# Editing a minibinder against a NIPSNAP family protein

The target is a NIPSNAP family containing protein from Bacillales.

Target sequence: MLYELRIYDVNPGKMKVIQDRFKDHVIQLFMNHGMKITHFWEDADDANNRLYYVVEHANMETRNLNYNRFRNDPEWMEVKRISELDGPLVNKQESIFMKIQRFSKINKNITSP

Starting binder sequence: SNSSEKKLRLARSQARLLQQMKTLREAFSAKMSVLEEQLEASSSKKDREEILRQMEALTGEHNASVMKVAAEQRAVEAAS

Folding the sequences together gives this model.
């Protein structure tokens, strides 16, 4: 299992627009292309204008196929275009690819009956 | 000013279009979820093939609806 931490530097005044775009469109579009968003955060310091989210992938090959399919999806292209008619929402994007360590699953059984 | 009025009109058009796209997406997802449940419950190859065909048709219909909305918006943008 491969995890991707995606980091967005959001342009001034665009935080609500980009969060609405994720909530209303991108989460479902990712899922339709086989990409599950597991966690989503806004930076705790509002001055940083940053978003973080984690995507779960089977492996790097699957990630590249699925993301390329999403990127070329006409629905996504139009959603992106419309949401950015008053300028781009994102100044910079970074991806960090991670693999889970077995010990990091220790919290999954805390609430088990 | 004319510039401020144009910006407000553009913002309302964008919000309206994104809401239309969201509504199309929600309707597609609801119908697809029903077919996914039917596929999971199916026990014959013939039934699964028919459900897969219906999923493909539903996807094609959704994509056509999205492209129609996109084309209407582009026409509005060109006229303004």
């Amino acid at each position: 299992m491969l995890y991707e931490l995606r980091i967005y530097d959001v342009n001034p005044g665009k935080m609500k627009v980009i969060q609405d775009r994720f909530k209303d469109h991108v989460i479902q579009l990712f899922m339709n292309h086989g990409m599950k968003i597991t966690h989503f955060w806004e930076d705790a310091d509002d001055a940083n204008n940053r978003l973080y989210y984690v995507v779960e992938h089977a492996n790097m090959e699957t990630r590249n196929l699925n993301y390329n399919r999403f990127r070329n999806d006409p629905e996504w292209m139009e959603v992106k275009r419309i949401s950015e008619l008053d300028g781009p929402l994102v100044n910079k994007q970074e991806s960090i690819f991670m693999k889970i360590q077995r010990f990091s699953k220790i919290n999954k059984n805390i609430t088990s009956p | 000013s004319n510039s401020s009025e144009k910006k407000l009109r553009l913002a309302r058009s964008q919000a309206r279009l994104l809401q239309q796209m969201k509504t199309l997406r929600e309707a597609f997802s609801a119908k697809m979820s029903v077919l996914e449940e039917q596929l999971e419950a199916s026990s014959s190859k013939k039934d699964r093939e028919e459900i897969l065909r219906q999923m493909e048709a539903l996807t094609g219909e959704h994509n056509a609806s999205v492209m129609k909305v996109a084309a209407e918006q582009r026409a509005v943008e060109a006229a303004s």

All structures and outcomes here are computed predictions, not experimental measurements.

## Leu18 to Arg

Problem: Leu18, in the binder's first helix, rests against target Val79, Ile82 and Ser83 and makes a backbone hydrogen bond to target His25. Does Arg here give the target a stronger partner than the starting design?

Solution: No, a weaker one is predicted. The variant has no reliable pose, perhaps because a charge suits this largely hydrophobic patch poorly.

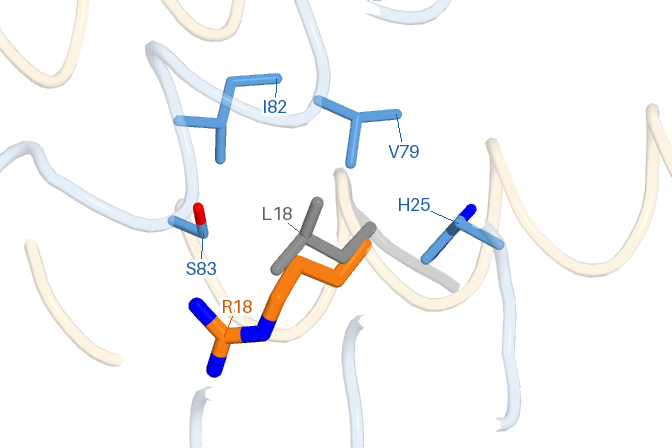
Leu18 to Arg laid onto the earlier pose, with the old side chain gray, the new orange, and target His25, Val79, Ile82 and Ser83 blue. These views use one predicted model apiece and draw its polar contacts as dashes; the text goes by what most predictions agree on, which may be fewer bonds.

## Arg25 to Glu

Problem: First-helix Arg25 touches target Gln28 and forms a salt bridge with target Glu75. If we change it to Glu, do we lose affinity?

Solution: Yes, predicted affinity falls. No dependable pose emerges, plausibly because attraction to target Glu75 becomes repulsion.

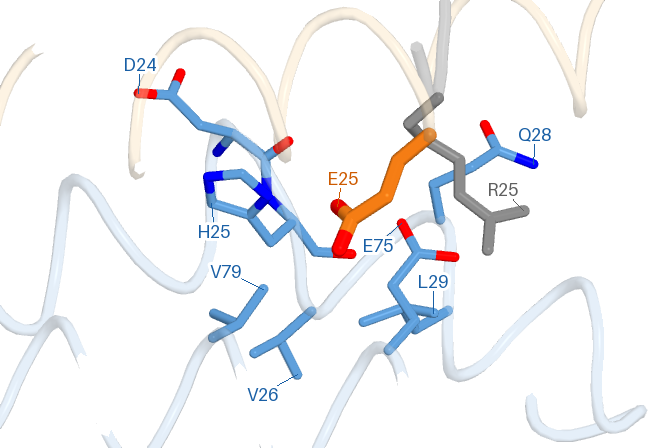
Arg25 to Glu laid onto the earlier pose, near target His25, Gln28 and Glu75.

## Phe28 to Tyr and Glu36 to Arg

Problem: Neither Phe28 nor Glu36, both in the first helix, steadily touches the target. Do these edits strengthen, weaken or preserve binding?

Solution: They strengthen it greatly, by this estimate, and both carry forward. Neither new residue makes steady contact, but binder Arg25 now touches and hydrogen-bonds to target His25. The benefit may be indirect, and neither edit can be credited alone.

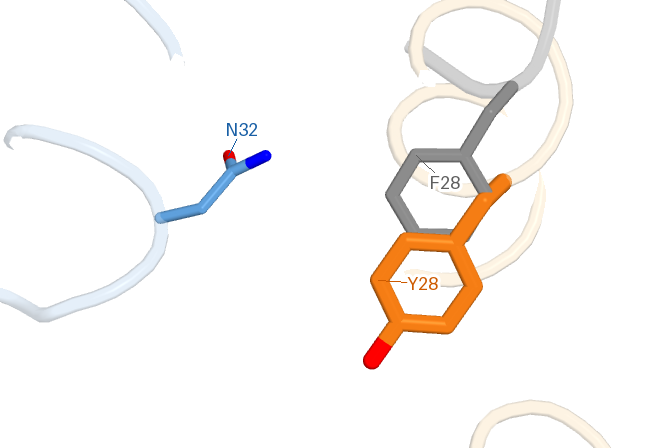
Phe28 to Tyr, with target Asn32.

## Met21 to Leu

Problem: First-helix Met21 lies against target Glu75 and Glu78. Is Leu expected to be affinity-enhancing or affinity-reducing?

Solution: Expected to be neither, so Met stays. Leu touches only target Glu78, suggesting that this position's contact with Glu75 is dispensable.

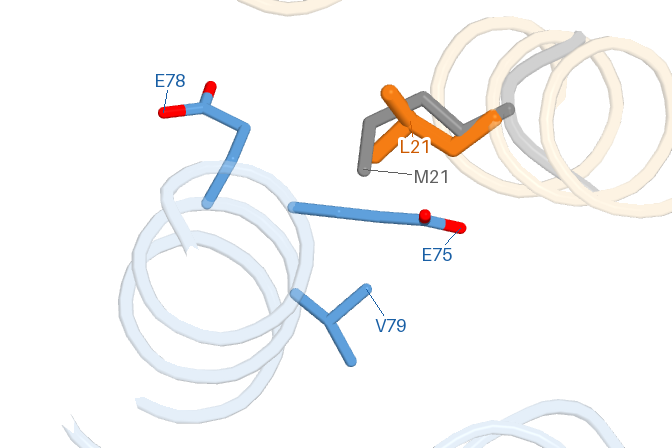
Met21 to Leu, with target Glu75, Glu78 and Val79.

## Ser29 to Thr

Problem: First-helix Ser29 hydrogen-bonds to target Asn32. Would the Thr variant bind more weakly than the running best, or more strongly?

Solution: More weakly, the prediction says. Thr hydrogen-bonds to both target Gln28 and Asn32, so the contacts do not explain the loss. Its branched side chain may suit the helix less well.

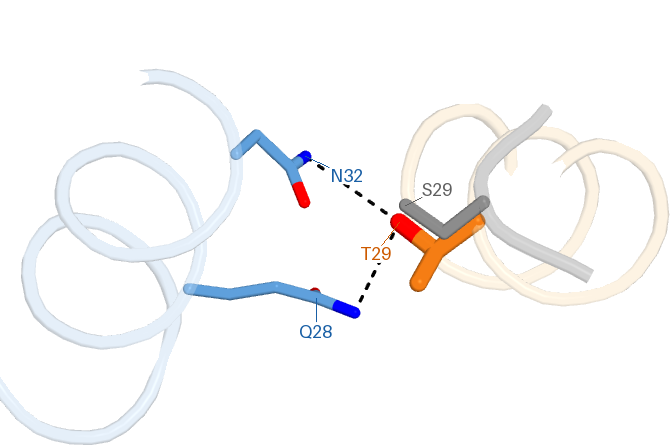
Ser29 to Thr, with target Gln28 and Asn32.

## Met21 to His

Problem: Binder Met21 still touches target Glu75 and Glu78. Does His give the target a stronger partner than the running best?

Solution: Yes, a stronger partner is predicted, and His21 carries forward. It touches only target Glu78. Binder Lys22 gains packing against target Asp24, while binder Leu17 loses contact with target Glu78 and binder Ser29 loses its bond to target Asn32. A polar ring may suit the acidic surroundings better than Met or Leu.

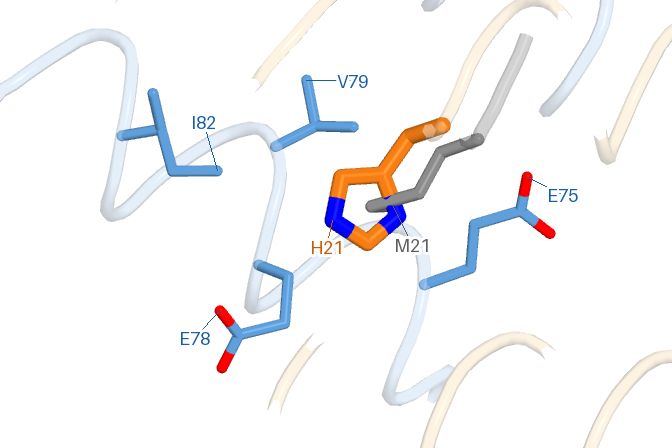
Met21 to His, with target Glu75, Glu78, Val79 and Ile82.

## Leu18 to Met and Tyr28 to Lys

Problem: Binder Leu18 nestles against target His25, Val79 and Ile82, while binder Tyr28 grazes target Asn32. If we make both edits, do we lose affinity?

Solution: Yes, modelled affinity falls. Met keeps the same partners and Lys has no steady one. Binder Leu10 gains contact with target Leu85, and binder Gln14 bonds to target Ile82's backbone. Losing either Leu's shape or Tyr's ring could be responsible.

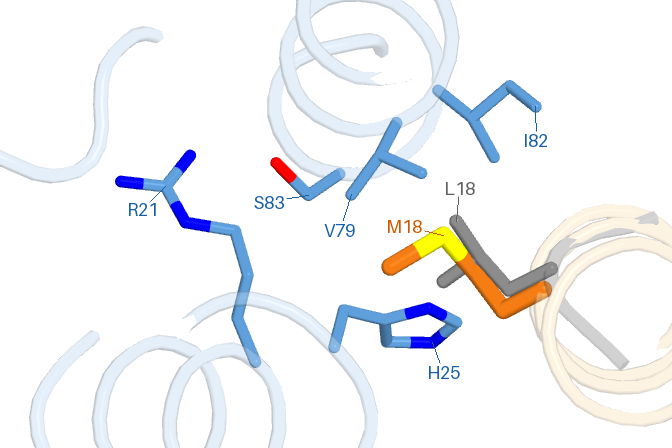
Leu18 to Met, with target His25, Val79 and Ile82.

## Arg74 to Leu

Problem: Arg74, in the binder's second helix, forms a salt bridge with target Glu78 and lies against target Arg81 despite their like charges. Does Leu strengthen, weaken or preserve binding?

Solution: It weakens binding greatly, by this estimate. Leu only brushes target Arg81, and losing the bridge probably outweighs any relief from repulsion.

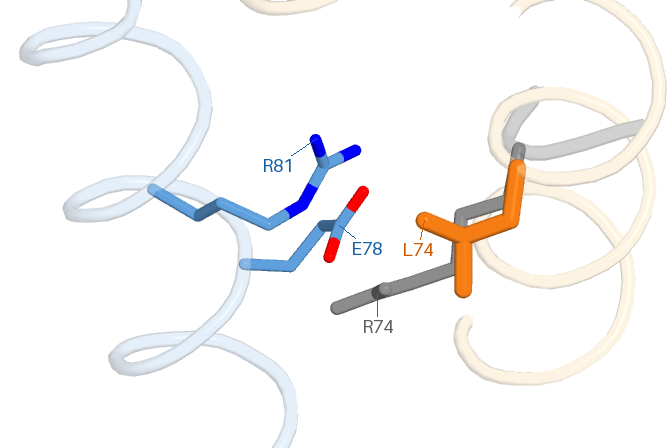
Arg74 to Leu, with target Glu78 and Arg81.

## Gln14 to Arg

Problem: First-helix Gln14 rests on target Ile82 and Leu85. Is Arg expected to enhance or reduce affinity?

Solution: Expected to reduce it sharply. Arg keeps both contacts and adds a salt bridge to target Asp86, while binder Ser29 regains its bond to target Asn32. These gains leave the decline unexplained.

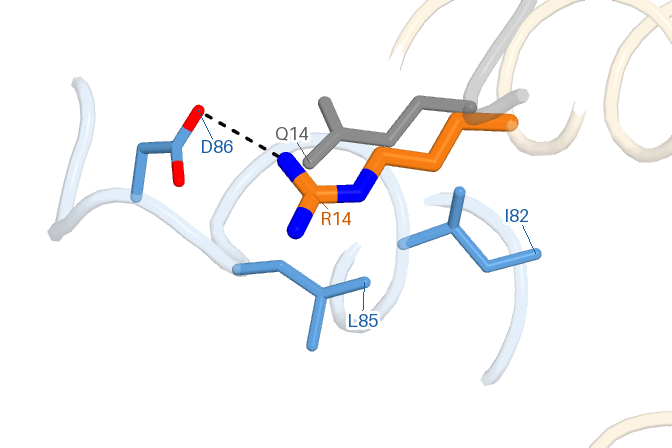
Gln14 to Arg, with target Ile82, Leu85 and Asp86.

## Leu52 to Glu

Problem: Second-helix Leu52 has no lasting target contact. Would the Glu variant bind more weakly or more strongly?

Solution: Probably neither: the predictions are roughly equal, and Leu stays. Glu also sits away from the target, which likely explains the tolerance.

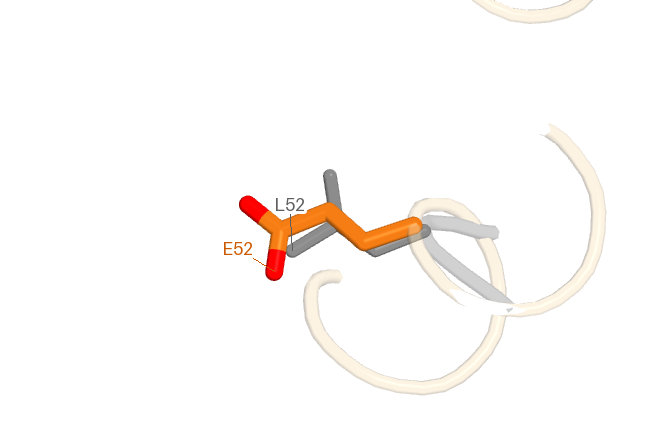
Leu52 to Glu, with no target residue close enough to draw.

## Arg74 to Tyr

Problem: Binder Arg74 pairs with target Glu78 and leans on target Arg81. Does Tyr give the target a stronger partner?

Solution: No, a much weaker one is predicted. Tyr hydrogen-bonds to target Glu78 and still touches Arg81. Binder Gln14 gains a bond to target Ile82's backbone, and binder His21 reaches target Val79. Apparently none of this replaces the positive charge.

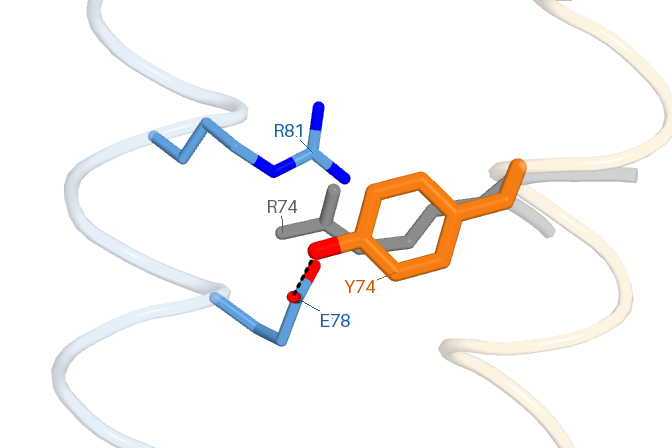
Arg74 to Tyr, with target Glu78 and Arg81.

## Ala27 to Pro

Problem: First-helix Ala27 makes no steady target contact. If we change it to Pro, do we lose affinity?

Solution: No, we gain predicted affinity, and Pro27 carries forward. Pro has no steady contact either, but binder Ser29 now touches target Gln28 and bonds to Asn32, and binder Arg36 bonds to target Met31's backbone. Proline often bends helices, which might bring these residues closer.

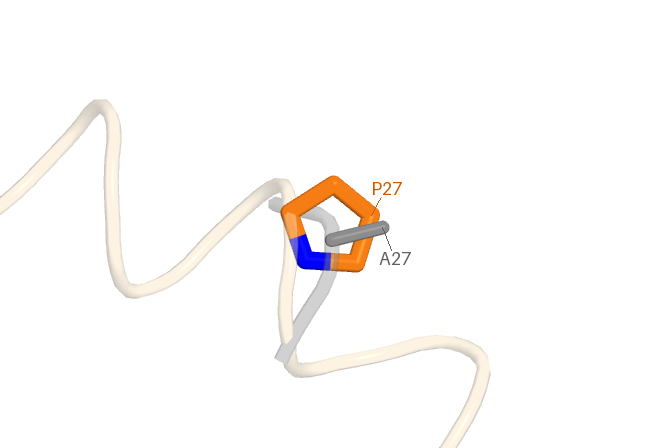
Ala27 to Pro, with no target residue close enough to draw.

## Glu72 to Arg

Problem: Second-helix Glu72 has no consistent target partner. Does Arg strengthen, weaken or preserve binding?

Solution: It weakens binding, by this estimate. Arg has no such partner either, so the contacts offer no explanation.

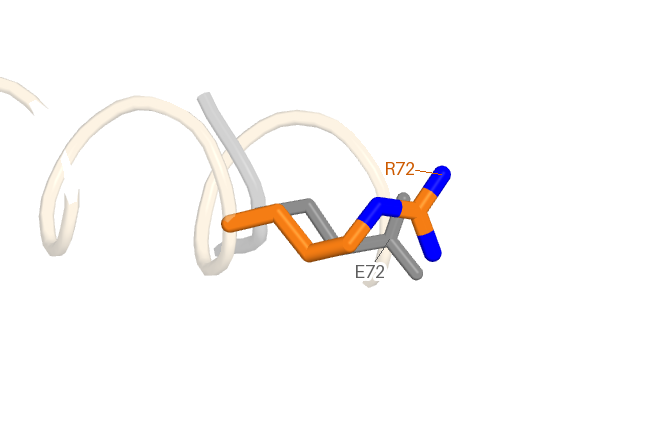
Glu72 to Arg, with no target residue close enough to draw.

## Arg12 to Lys and Gln14 to Arg

Problem: First-helix Arg12 lacks steady target contact. Binder Gln14 touches target Ile82 and Leu85 and now bonds to Ile82's backbone. Is this pair expected to enhance or reduce affinity?

Solution: Expected to do neither, so neither edit is kept. Arg14 retains the packing without the bond, and binder Leu10 loses contact with target Asp86. Arg14's earlier penalty is absent, possibly because of Lys12 or the intervening Pro27.

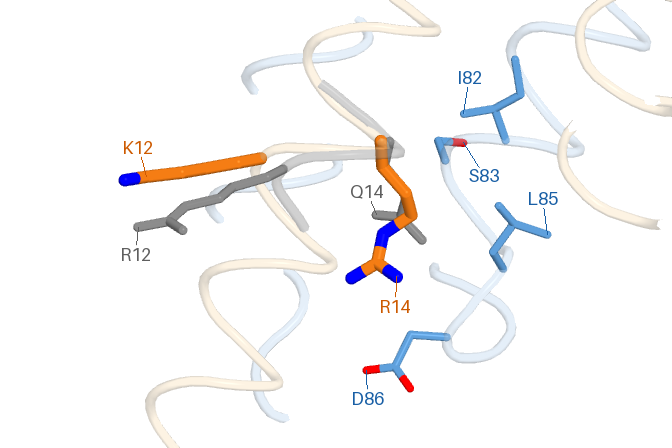
Gln14 to Arg and Arg12 to Lys, with target Ile82, Leu85 and Asp86.

## Lys22 to Asn and Arg74 to Glu

Problem: First-helix Lys22 and second-helix Arg74 form salt bridges with target Asp24 and Glu78, respectively. Would this variant bind more weakly or more strongly?

Solution: Far more weakly, the prediction says. Both bridges vanish. Asn22 touches target His25, while Glu74 lies against target Arg81 and near the like-charged Glu78. The other variants at binder position 74 suggest that edit could suffice, though Asn22's share is unknown.

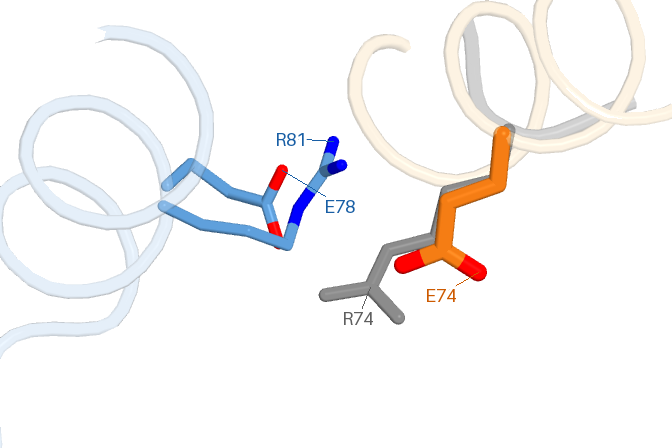
Arg74 to Glu, with target Glu78 and Arg81.

## His21 to Leu and Glu56 to Asp

Problem: Binder His21 touches target Glu78, while second-helix Glu56 has no steady target contact. Do these edits give the target a stronger partner?

Solution: No, a weaker one is predicted. Leu still touches target Glu78, and Asp finds no steady partner. Binder Leu17 reaches target Glu78, and binder Arg25 and Ser29 bond to target Gln28, but binder Leu10 leaves target Asp86. The result fits the earlier preference for His, though Asp56 may contribute.

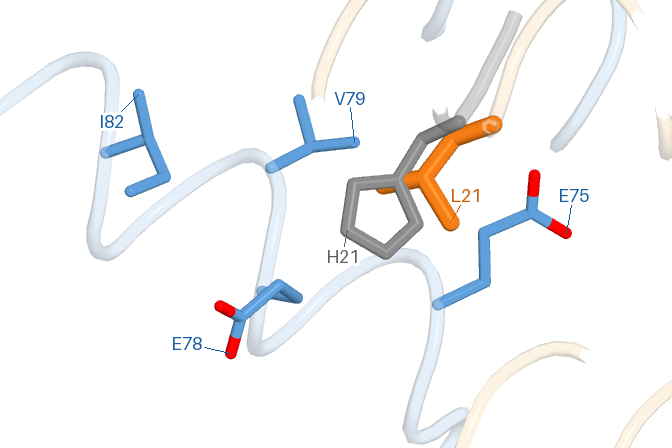
His21 to Leu, with target Glu75, Glu78, Val79 and Ile82.

## What this target wants

The overall best carries Ala27 to Pro, Met21 to His, Phe28 to Tyr and Glu36 to Arg. It has a confidently modelled interface and is predicted to bind far better than the start.

Final sequence: SNSSEKKLRLARSQARLLQQHKTLREPYSAKMSVLREQLEASSSKKDREEILRQMEALTGEHNASVMKVAAEQRAVEAAS

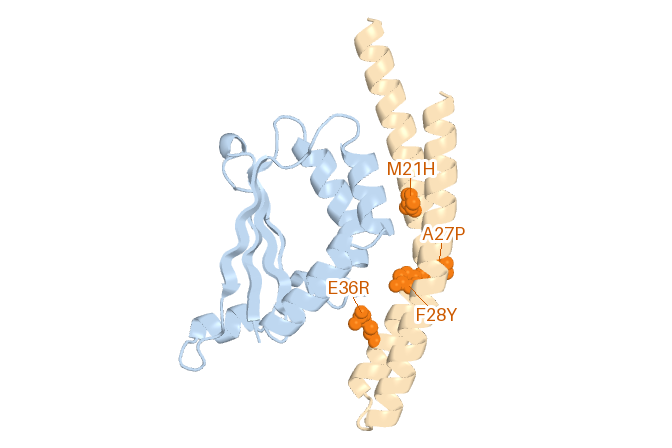
The final complex, with the target pale blue, the binder pale orange and changed side chains as orange spheres.

The predictions favor positive binder residues facing the target's acids: Arg74 at Glu78, Arg25 at Glu75 and, less certainly, Lys22 at Asp24. They also favor hydrophobic binder Leu18 against target Val79 and Ile82, and polar binder His21 beside target Glu78. Gln is the safer choice at binder position 14, against target Ile82 and Leu85.

Near target Gln28, Met31 and Asn32, the favored binder has a small Ser29, the Tyr28 and Arg36 pair, and Pro27, which probably helps through shape.

The predictions argue against giving the binder Arg at 18, an acid at 25, or a neutral or acidic residue at 74. They also caution against judging by contacts alone: extra bonds can accompany a loss, and residues away from the interface can matter.